Scientist: The target is the molybdopterin synthase sulfur carrier subunit from a euryarchaeote, with this sequence: MANYVGCRGTFNCGKPPVLIVASIGEGSFPIRVNGRLAEEFGVSRLSLTVRTPATILDVLDALGTEYPESISTIGEAIPFVSGRHKNATEKLQSGQEITLLMPAAGG
The starting binder is a nanobody, numbered sequentially along the chain: EVQLVESGGGLVQAGESLRLSCAASGSISSLVTTGWYRQPPGKQREGVAAITRRGTTGYAESVKGRFAISKANAKNTVYLQMNSLRPEDTAVYYCKVNLIGGGYWGQGTQVTVSS

In silico complex, binder last:
């Protein structure tokens, strides 16, 4: 016999926090790739939908999920966002294009 | 800025197992992937296995089903479990950590599999 203190017919005894409902979205980010990464992907340009707010690391993680056989190559790429690198944890701005460049000569 | 310490190599017989470890120290907040590479005698370095910070794994075809990569985030350590070892797995094994802006290599650990 299970004792359920304070619960009446639900497995969630509290109201959800309002913040959970208000903050989650998705954003689409254009991505350009070259070299071995483009060869492995079969494209040089793609669009990736990720949960927002997103960092460059979140985008790279999502890319690795979409192309799991390429995660080594993704890790070797040099990411550029609007002409500069941001800190890994800074949030990307809406619609920013991300360019992933492979080092020359296979690096 | 980042230092890698590999361990766990050695001499074993075909069919046996080894577990390699790669412990990272320093600033790894921009970590993208960690991977294992190997350089067989007289051959070029080749990729073996890789893992993302969210745990997605990838393997070379020659090791699928025999090798498993995993991580312990609390220790900043990545492991390579190598089962059913064969003489052709003989190589120096290297850990590589890819951060945004650069990669770091370990010094390598020898794995020798005798027939």
């Amino acid at each position: 016999m299970a004792n359920y203190v304070g619960c009446r017919g639900t497995f969630n005894c509290g109201k959800p926090p309002v913040l959970i409902v208000a903050s989650i979205g998705e954003g689409s980010f254009p991505i350009r790739v070259n070299g071995r990464l483009a060869e492995e992907f079969g494209v040089s340009r793609l669009s990736l939908t990720v949960r927002t707010p997103a960092t460059i690391l979140d985008v790279l993680d999502a890319l690795g999920t979409e192309y799991p056989e390429s995660i080594s190559t993704i890790g070797e790429a040099i990411p550029f966002v609007s002409g500069r690198h941001k800190n890994a944890t800074e949030k990307l701005q809406s619609g920013q294009e991300i360019t992933l460049l492979m080092p020359a000569a296979g690096g | 800025e980042v230092q890698l310490v590999e361990s766990g190599g050695g001499l074993v017989q075909a069919g046996e197992s080894l577990r390699l470890s790669c412990a990272a120290s320093g600033s790894i907040s921009s970590l993208v992937t960690t991977g294992w590479y190997r350089q067989p005698p007289g051959k070029q370095r080749e990729g073996v296995a890789a893992i993302t910070r969210r745990g997605t794994t990838g393997y070379a075809e020659s090791v699928k089903g025999r090798f498993a990569i995993s991580k312990a985030n609390a220790k900043n350590t990545v492991y390579l479990q190598m089962n059913s070892l064969r003489p052709e797995d003989t190589a120096v094994y290297y850990c590589k950590v890819n951060l945004i802006g650069g990669g770091y290599w370990g010094q390598g650990t020898q794995v020798t599999v005798s027939s």
The structures and binding effects we discuss are all computed; none of them has been measured. In the first round, three replacements go into the starting design: S to A at position 29 and S to T at position 30, both in CDR1, and N to Y at position 98 in CDR3. What happens?

Colleague: Predicted binding is far weaker, so the starting design remains the running best. Before the change, S29 and S30 only graze the target, at L57 and, for S30, A88 as well, while N98 rests against the target's G75. With the replacements, the model can't place the binder reliably. That leaves no new contacts to read, and so no explanation for the loss.

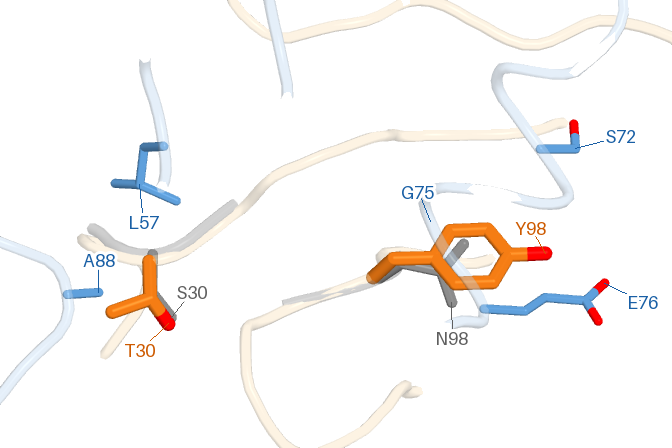
Close-up of N to Y at position 98 and S to T at position 30, with the old side chains in gray, the new ones in orange and the target's L57, S72, G75, E76 and A88 in blue. These views use one predicted model apiece and draw its polar contacts as dashes; the discussion ignores those that don't recur across predictions.

Scientist: The next round leaves S30 alone and keeps the other two: S to A at position 29 and N to Y at position 98. How does that compare with the starting design?

Colleague: It is also predicted to destabilize the complex badly, and the running best doesn't change. Again no trustworthy placement emerges, so the fate of N98's contact with G75 is unknown. What the pair does show is that the S30 replacement isn't needed for the failure.

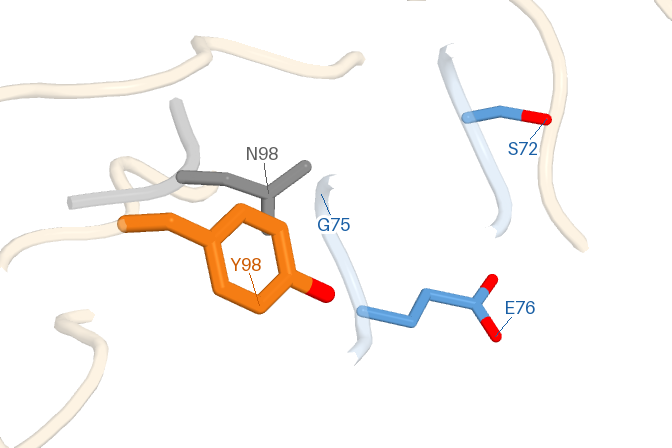
Close-up of N to Y at position 98, near the target's S72, G75 and E76.

Scientist: Now two different positions, still in the starting design: T to L at position 33 in CDR1, and T to M at position 56 in CDR2. T33 sits against the target's I71, and T56 against its P68. Do larger nonpolar side chains help there?

Colleague: They are expected to hurt, and by a large margin, so the starting design stands. The whole binder shifts. L33 now meets G75 instead of I71, and M56 meets D61 instead of P68. Elsewhere, R53 no longer lies against D61, and K96 loses its salt bridge with the target's E76. Losing that pairing of opposite charges may be part of the cost, but the two replacements can't be separated.

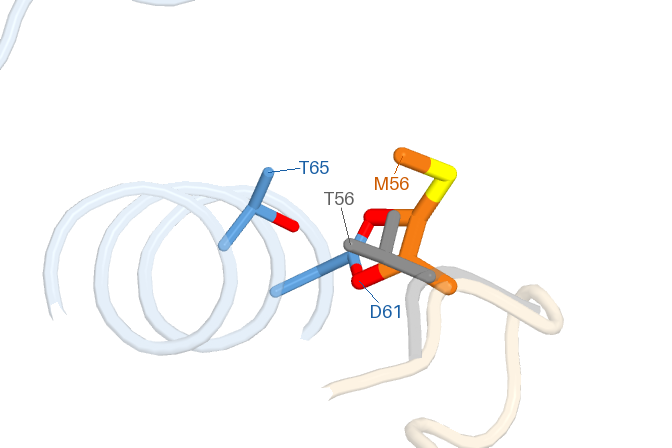
Close-up of T to M at position 56, with the old binder laid onto the new pose and the target's D61 and T65 drawn.

Scientist: The following round goes back to S to A at position 29 and N to Y at position 98, and adds T to A at position 33. The base is still the starting design. What does the alanine do?

Colleague: This time predicted binding is stronger, and all three replacements carry forward in a new running best. Y98 reaches S72, G75 and E76 on the target, where N98 met only G75. A33 keeps just a light touch on I71, and A29 is as marginal as S29 was. T56 gives up P68 but gains a hydrogen bond to T65. The same pair failed without the change at position 33, so T33A makes the difference in this setting, perhaps because a smaller side chain leaves more room.

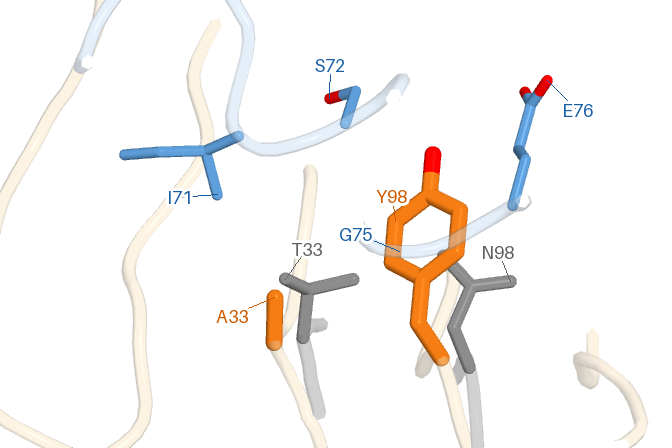
Close-up of N to Y at position 98 and T to A at position 33, with the target's I71, S72, G75 and E76.

Scientist: On that new base, the next round makes three replacements: R to K at position 54 and T to D at position 56, both in CDR2, and I to D at position 100 in CDR3. Can the interface take them?

Colleague: The complex is predicted to be heavily destabilized, and the running best holds. In it, R54 lies on the target's D61, T56 bonds to T65 and rests on I71, and I100 sits among L57, P79 and A88. The variant has no dependable pose. An acidic group at position 100 would suit those largely nonpolar neighbours poorly, which is one likely reason, though no single replacement is isolated.

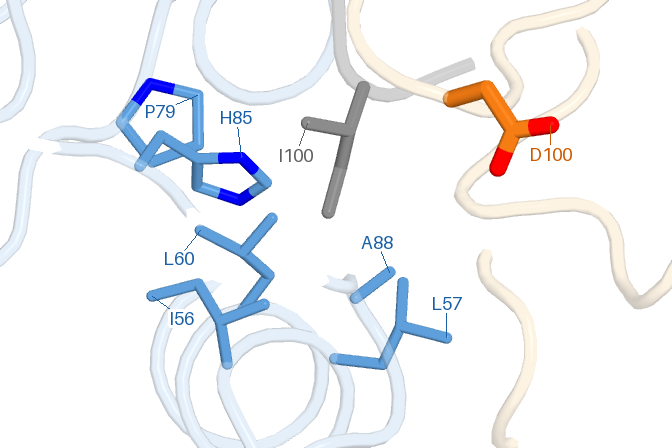
Close-up of I to D at position 100, with the variant laid onto the earlier design's pose and the target's I56, L57, L60, P79, H85 and A88 drawn.

Scientist: S to T at position 30 returns in this round, together with G to V at position 102 in CDR3. Does the threonine fare differently on the current base?

Colleague: Yes, the modelled interface improves, and both replacements join the running best. S30 only skims L57 and A88, whereas T30 settles against A88. Its extra methyl group may account for some of the gain. Position 102 has no lasting contact with the target before or after, so the contacts don't show what V102 contributes.

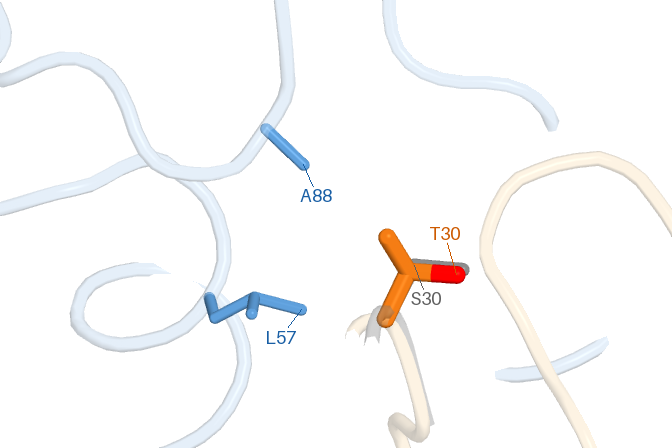
Close-up of S to T at position 30, beside the target's L57 and A88.

Scientist: The next round pairs V to H at position 32 in CDR1 with R to Y at position 54 in CDR2. R54 now has salt bridges to both D58 and D61 on the target. Can a tyrosine stand in for it?

Colleague: Not in this pairing: predicted binding is weaker, and the running best is kept. Y54 makes a hydrogen bond to D58, and its backbone bonds to D61, but both salt bridges are gone. R53 also loses its salt bridge to D61. H32 touches L57 as well as V32's partner L60, and Y98 gains a hydrogen bond to E76. Those gains apparently don't make up for the lost positive charge beside two acids.

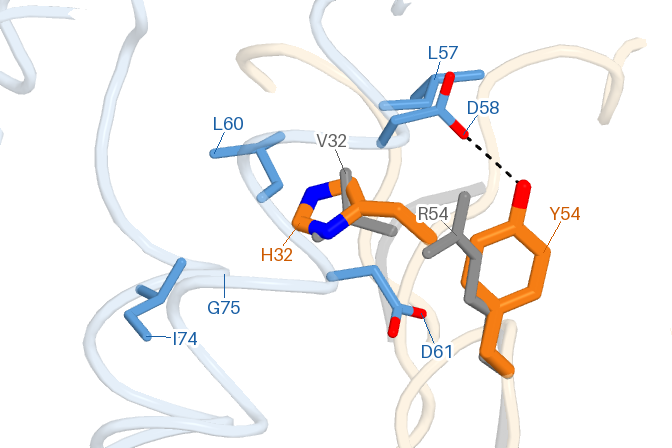
Close-up of R to Y at position 54 and V to H at position 32, with the target's L57, D58, L60, D61, I74 and G75.

Scientist: Next come R to M at position 53 in CDR2 and Y to F at position 98 in CDR3. R53 bridges to D58 and D61 and also lies on L57. What is left afterwards?

Colleague: Very little at position 53, and the pair is expected to hurt binding severely, so the running best is unchanged. M53 has no lasting contact with the target, while F98 keeps all of Y98's neighbours: S72, G75 and E76. T52 picks up a hydrogen bond to D61, and T56 now rests on T65. The likelier cause is the uncharged methionine, which can't pair with the acids, but this round alone doesn't prove it.

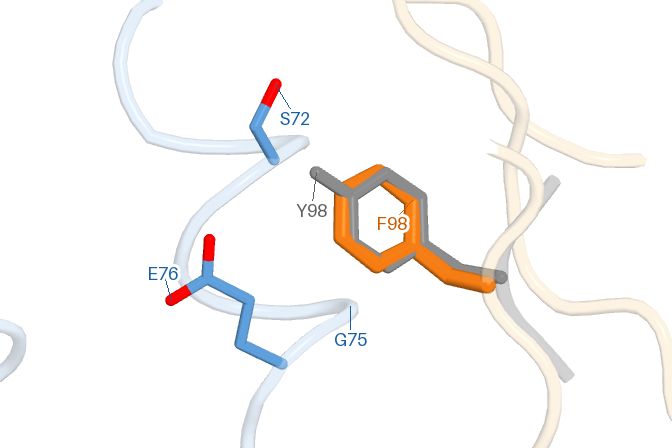
Close-up of Y to F at position 98, with the target's S72, G75 and E76.

Scientist: This round stays in CDR2, with A to P at position 50 and G to H at position 58. A50 sits on the target's I71, and G58 just brushes P68 and I71. Better or worse?

Colleague: Better: the two are predicted to stabilize the complex, and both enter the running best. P50 stays on I71. H58 has a side chain where glycine has none, and it reaches P68 and E69. T56 now rests on both P68 and I71. The added contact surface fits the gain, though the round doesn't divide the credit.

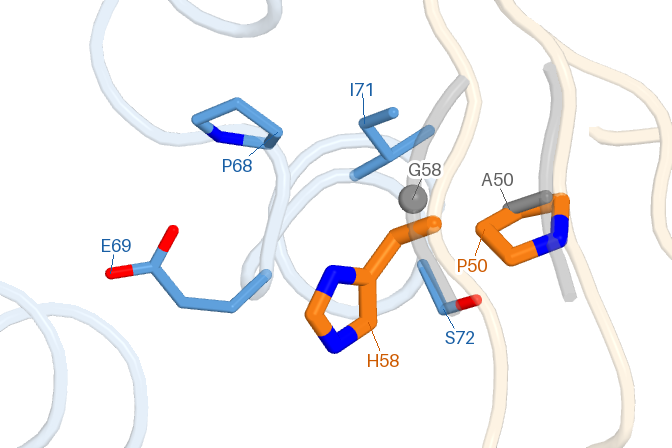
Close-up of G to H at position 58 and A to P at position 50, with the target's P68, E69, I71 and S72.

Scientist: Y to F at position 98 is back, this time with T to S at position 52 in CDR2. T52 bonds to the target's D61 and lies on I71. How much does this pair change?

Colleague: Hardly anything: predicted binding is about the same, and the running best stays. S52 keeps I71 but loses the hydrogen bond to D61. F98 again holds S72, G75 and E76. It seems the ring at position 98 matters more than its hydroxyl, and the bond from T52 looks dispensable, unless two opposite effects cancel.

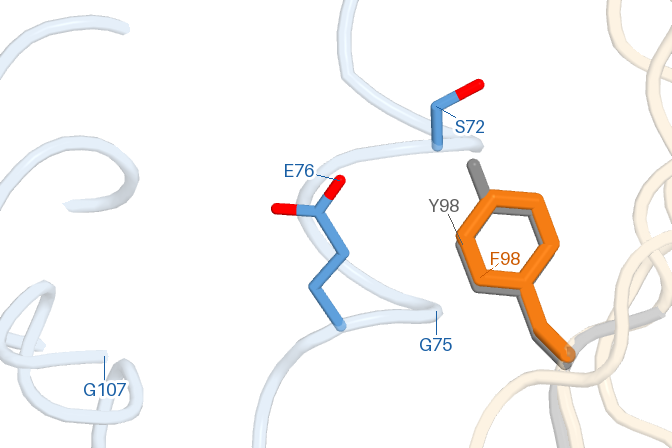
Close-up of Y to F at position 98, with the target's S72, G75, E76 and G107.

Scientist: Now P to L at position 50 and T to P at position 52. Is I71 still covered?

Colleague: It is, yet the modelled interface deteriorates sharply, and the running best survives. L50 covers I71 and S72, and P52 keeps I71 without the bond to D61. The telling loss is at the neighbouring R53, whose side chain no longer bonds to the backbone of L57 and whose own backbone no longer bonds to D61. That disturbance may explain the result, but either replacement could cause it.

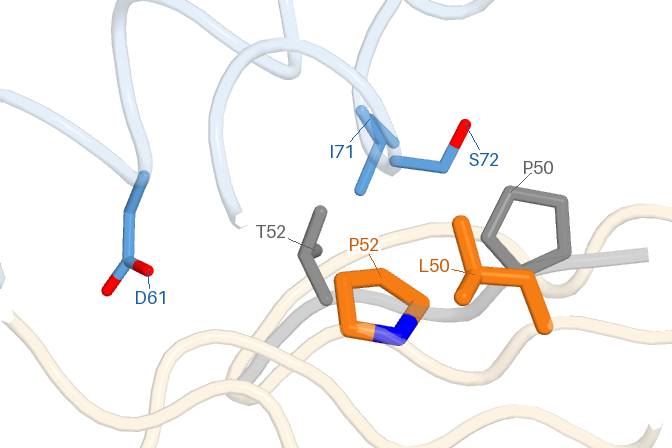
Close-up of P to L at position 50 and T to P at position 52, with the target's D61, I71 and S72.

Scientist: The next round puts alanine back at position 50, P to A, and adds I to L at position 28 in CDR1. Does losing the proline matter?

Colleague: Apparently not much, since predicted binding is level with the running best, which is retained. A50 sits on I71 just as P50 does, and position 28 has no steady contact with the target in either form. Either small nonpolar residue seems to serve at position 50, provided I28L isn't masking a difference.

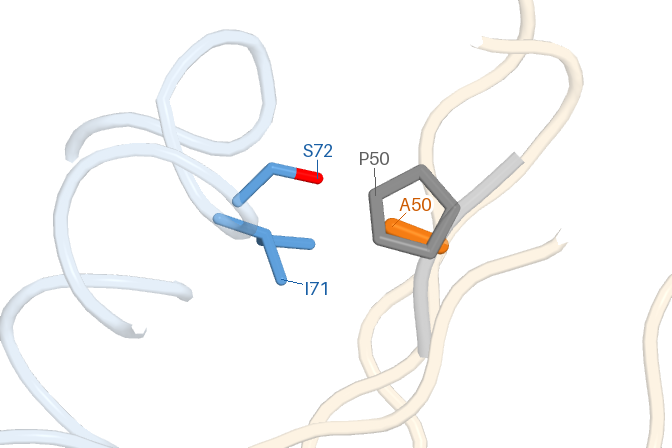
Close-up of P to A at position 50, with the target's I71 and S72.

Scientist: Then a bulkier choice, P to F at position 50, along with H to N at position 58 and L to N at position 99 in CDR3. What becomes of the contacts?

Colleague: The trio is predicted to destabilize the complex, so the running best remains. F50 covers I71 and S72, and N58 still reaches P68 and E69. L99's faint touch on G75 disappears. R53 again loses its bonds to L57 and D61, and T56 comes away from P68. The bulk of phenylalanine may be disturbing its surroundings, but three replacements came together.

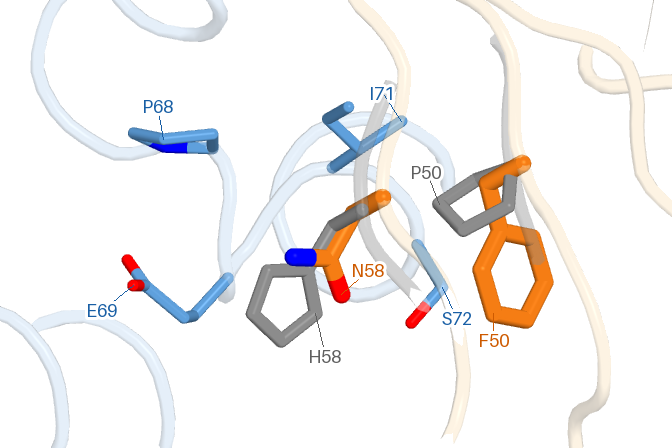
Close-up of H to N at position 58 and P to F at position 50, with the target's P68, E69, I71 and S72.

Scientist: This round returns to two familiar positions: R to S at 53 and Y to N at 98. Can small polar side chains hold those spots?

Colleague: The pair is expected to hurt a great deal, and the running best doesn't move. S53 has only a slight touch on D61 in place of arginine's salt bridges and hydrogen bonds. N98 keeps G75 but loses S72 and E76. R54 does gain a salt bridge to D58, which evidently isn't enough. Both positions lose contact, so the blame can't be split, though a missing charge at 53 fits the earlier methionine result too.

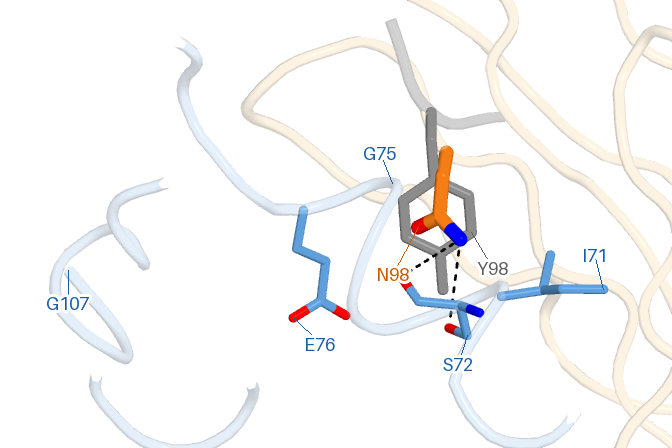
Close-up of Y to N at position 98, with the target's I71, S72, G75, E76 and G107.

Scientist: Three at once again: T to Y at position 56, Y to F at position 98 and I to R at position 100. Which contacts are at stake?

Colleague: T56's with T65, P68 and I71, Y98's with S72, G75 and E76, and I100's with L57 and P79. Predicted binding is far weaker, and the running best stands. No reliable pose comes out. F98 was tolerated alongside T52S, so suspicion falls on the other two. At position 100, a positive charge would sit poorly beside L57 and P79.

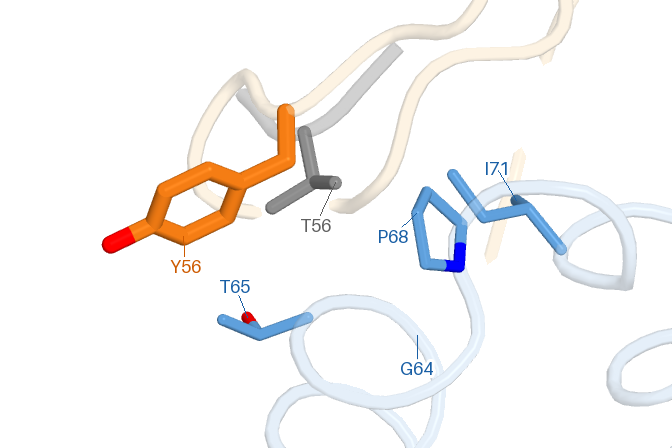
Close-up of T to Y at position 56, with the target's G64, T65, P68 and I71.

Scientist: And R to Y at position 54 once more, with V to T at position 32 and T to N at position 57 in CDR2?

Colleague: The modelled interface deteriorates, and the running best is kept. Y54 bonds to D58 and still lies on D61, but the salt bridge to D61, the backbone bond to D61 and the contact with A62 are lost. T32 only grazes its neighbours, where V32 sat firmly on L60. N57 touches the target as lightly as T57 did. Losing arginine's charge is again a plausible reason, though V32 changed in both tyrosine rounds.

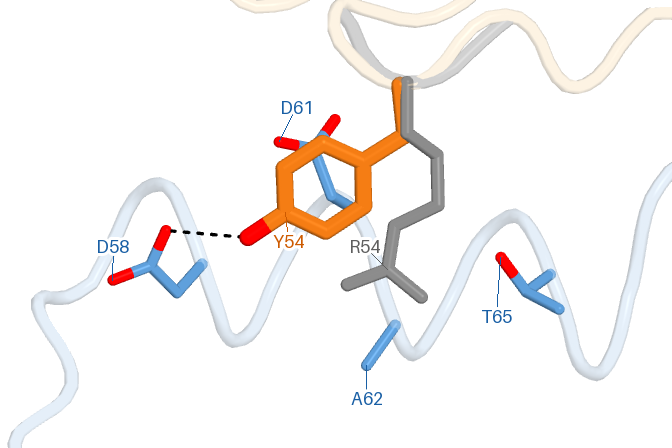
Close-up of R to Y at position 54, with the target's D58, D61, A62 and T65.

Scientist: So which design finishes as the overall best?

Colleague: The one from the round that added P50 and H58. It also carries A29, T30, A33, Y98 and V102, and its predicted binding is far stronger than the starting design's: EVQLVESGGGLVQAGESLRLSCAASGSIATLVATGWYRQPPGKQREGVAPITRRGTTHYAESVKGRFAISKANAKNTVYLQMNSLRPEDTAVYYCKVYLIGVGYWGQGTQVTVSS

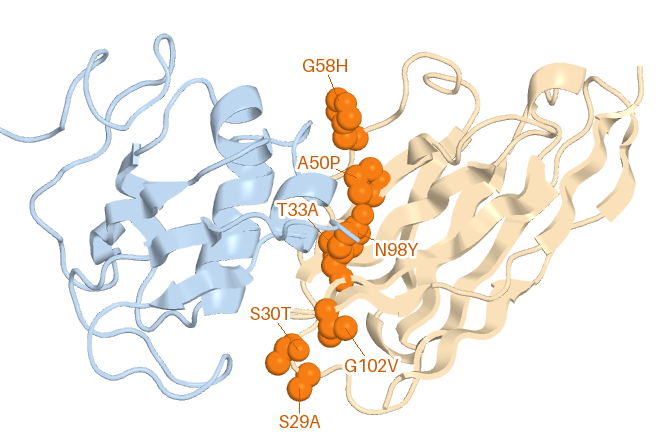
The whole final complex, with the target in pale blue, the binder in pale orange and the side chains that differ from the start shown as orange spheres.

Scientist: What does this target want from a binder, then?

Colleague: Above all, the predictions favor positive charge facing the target's D58 and D61. Arginine at 53 matters most clearly: both uncharged substitutes came with large losses, though position 98 changed each time. Arginine at 54 is also favored over tyrosine. K96 pairs with E76 and was never replaced, so its importance is only inferred.

Next to that charged patch, the predictions favor an aromatic side chain at 98 over S72, G75 and E76. Tyrosine and phenylalanine look similar, but tyrosine paid off only once position 33 was alanine. Position 100 calls for a nonpolar residue such as isoleucine near L57 and P79; both charged versions failed, always in company.

Around I71 and P68, modest size looks safest. Alanine or proline suits position 50, while leucine and phenylalanine appeared only in weaker designs. Threonine at 56 outlasted methionine, aspartate and tyrosine, and threonine or serine seems to work at 52. Histidine at 58 adds contact with P68 and E69, and valine at 32 keeps its place on L60. Most of these replacements were tested in groups, so each lesson beyond the arginines is best held loosely until it is tested alone.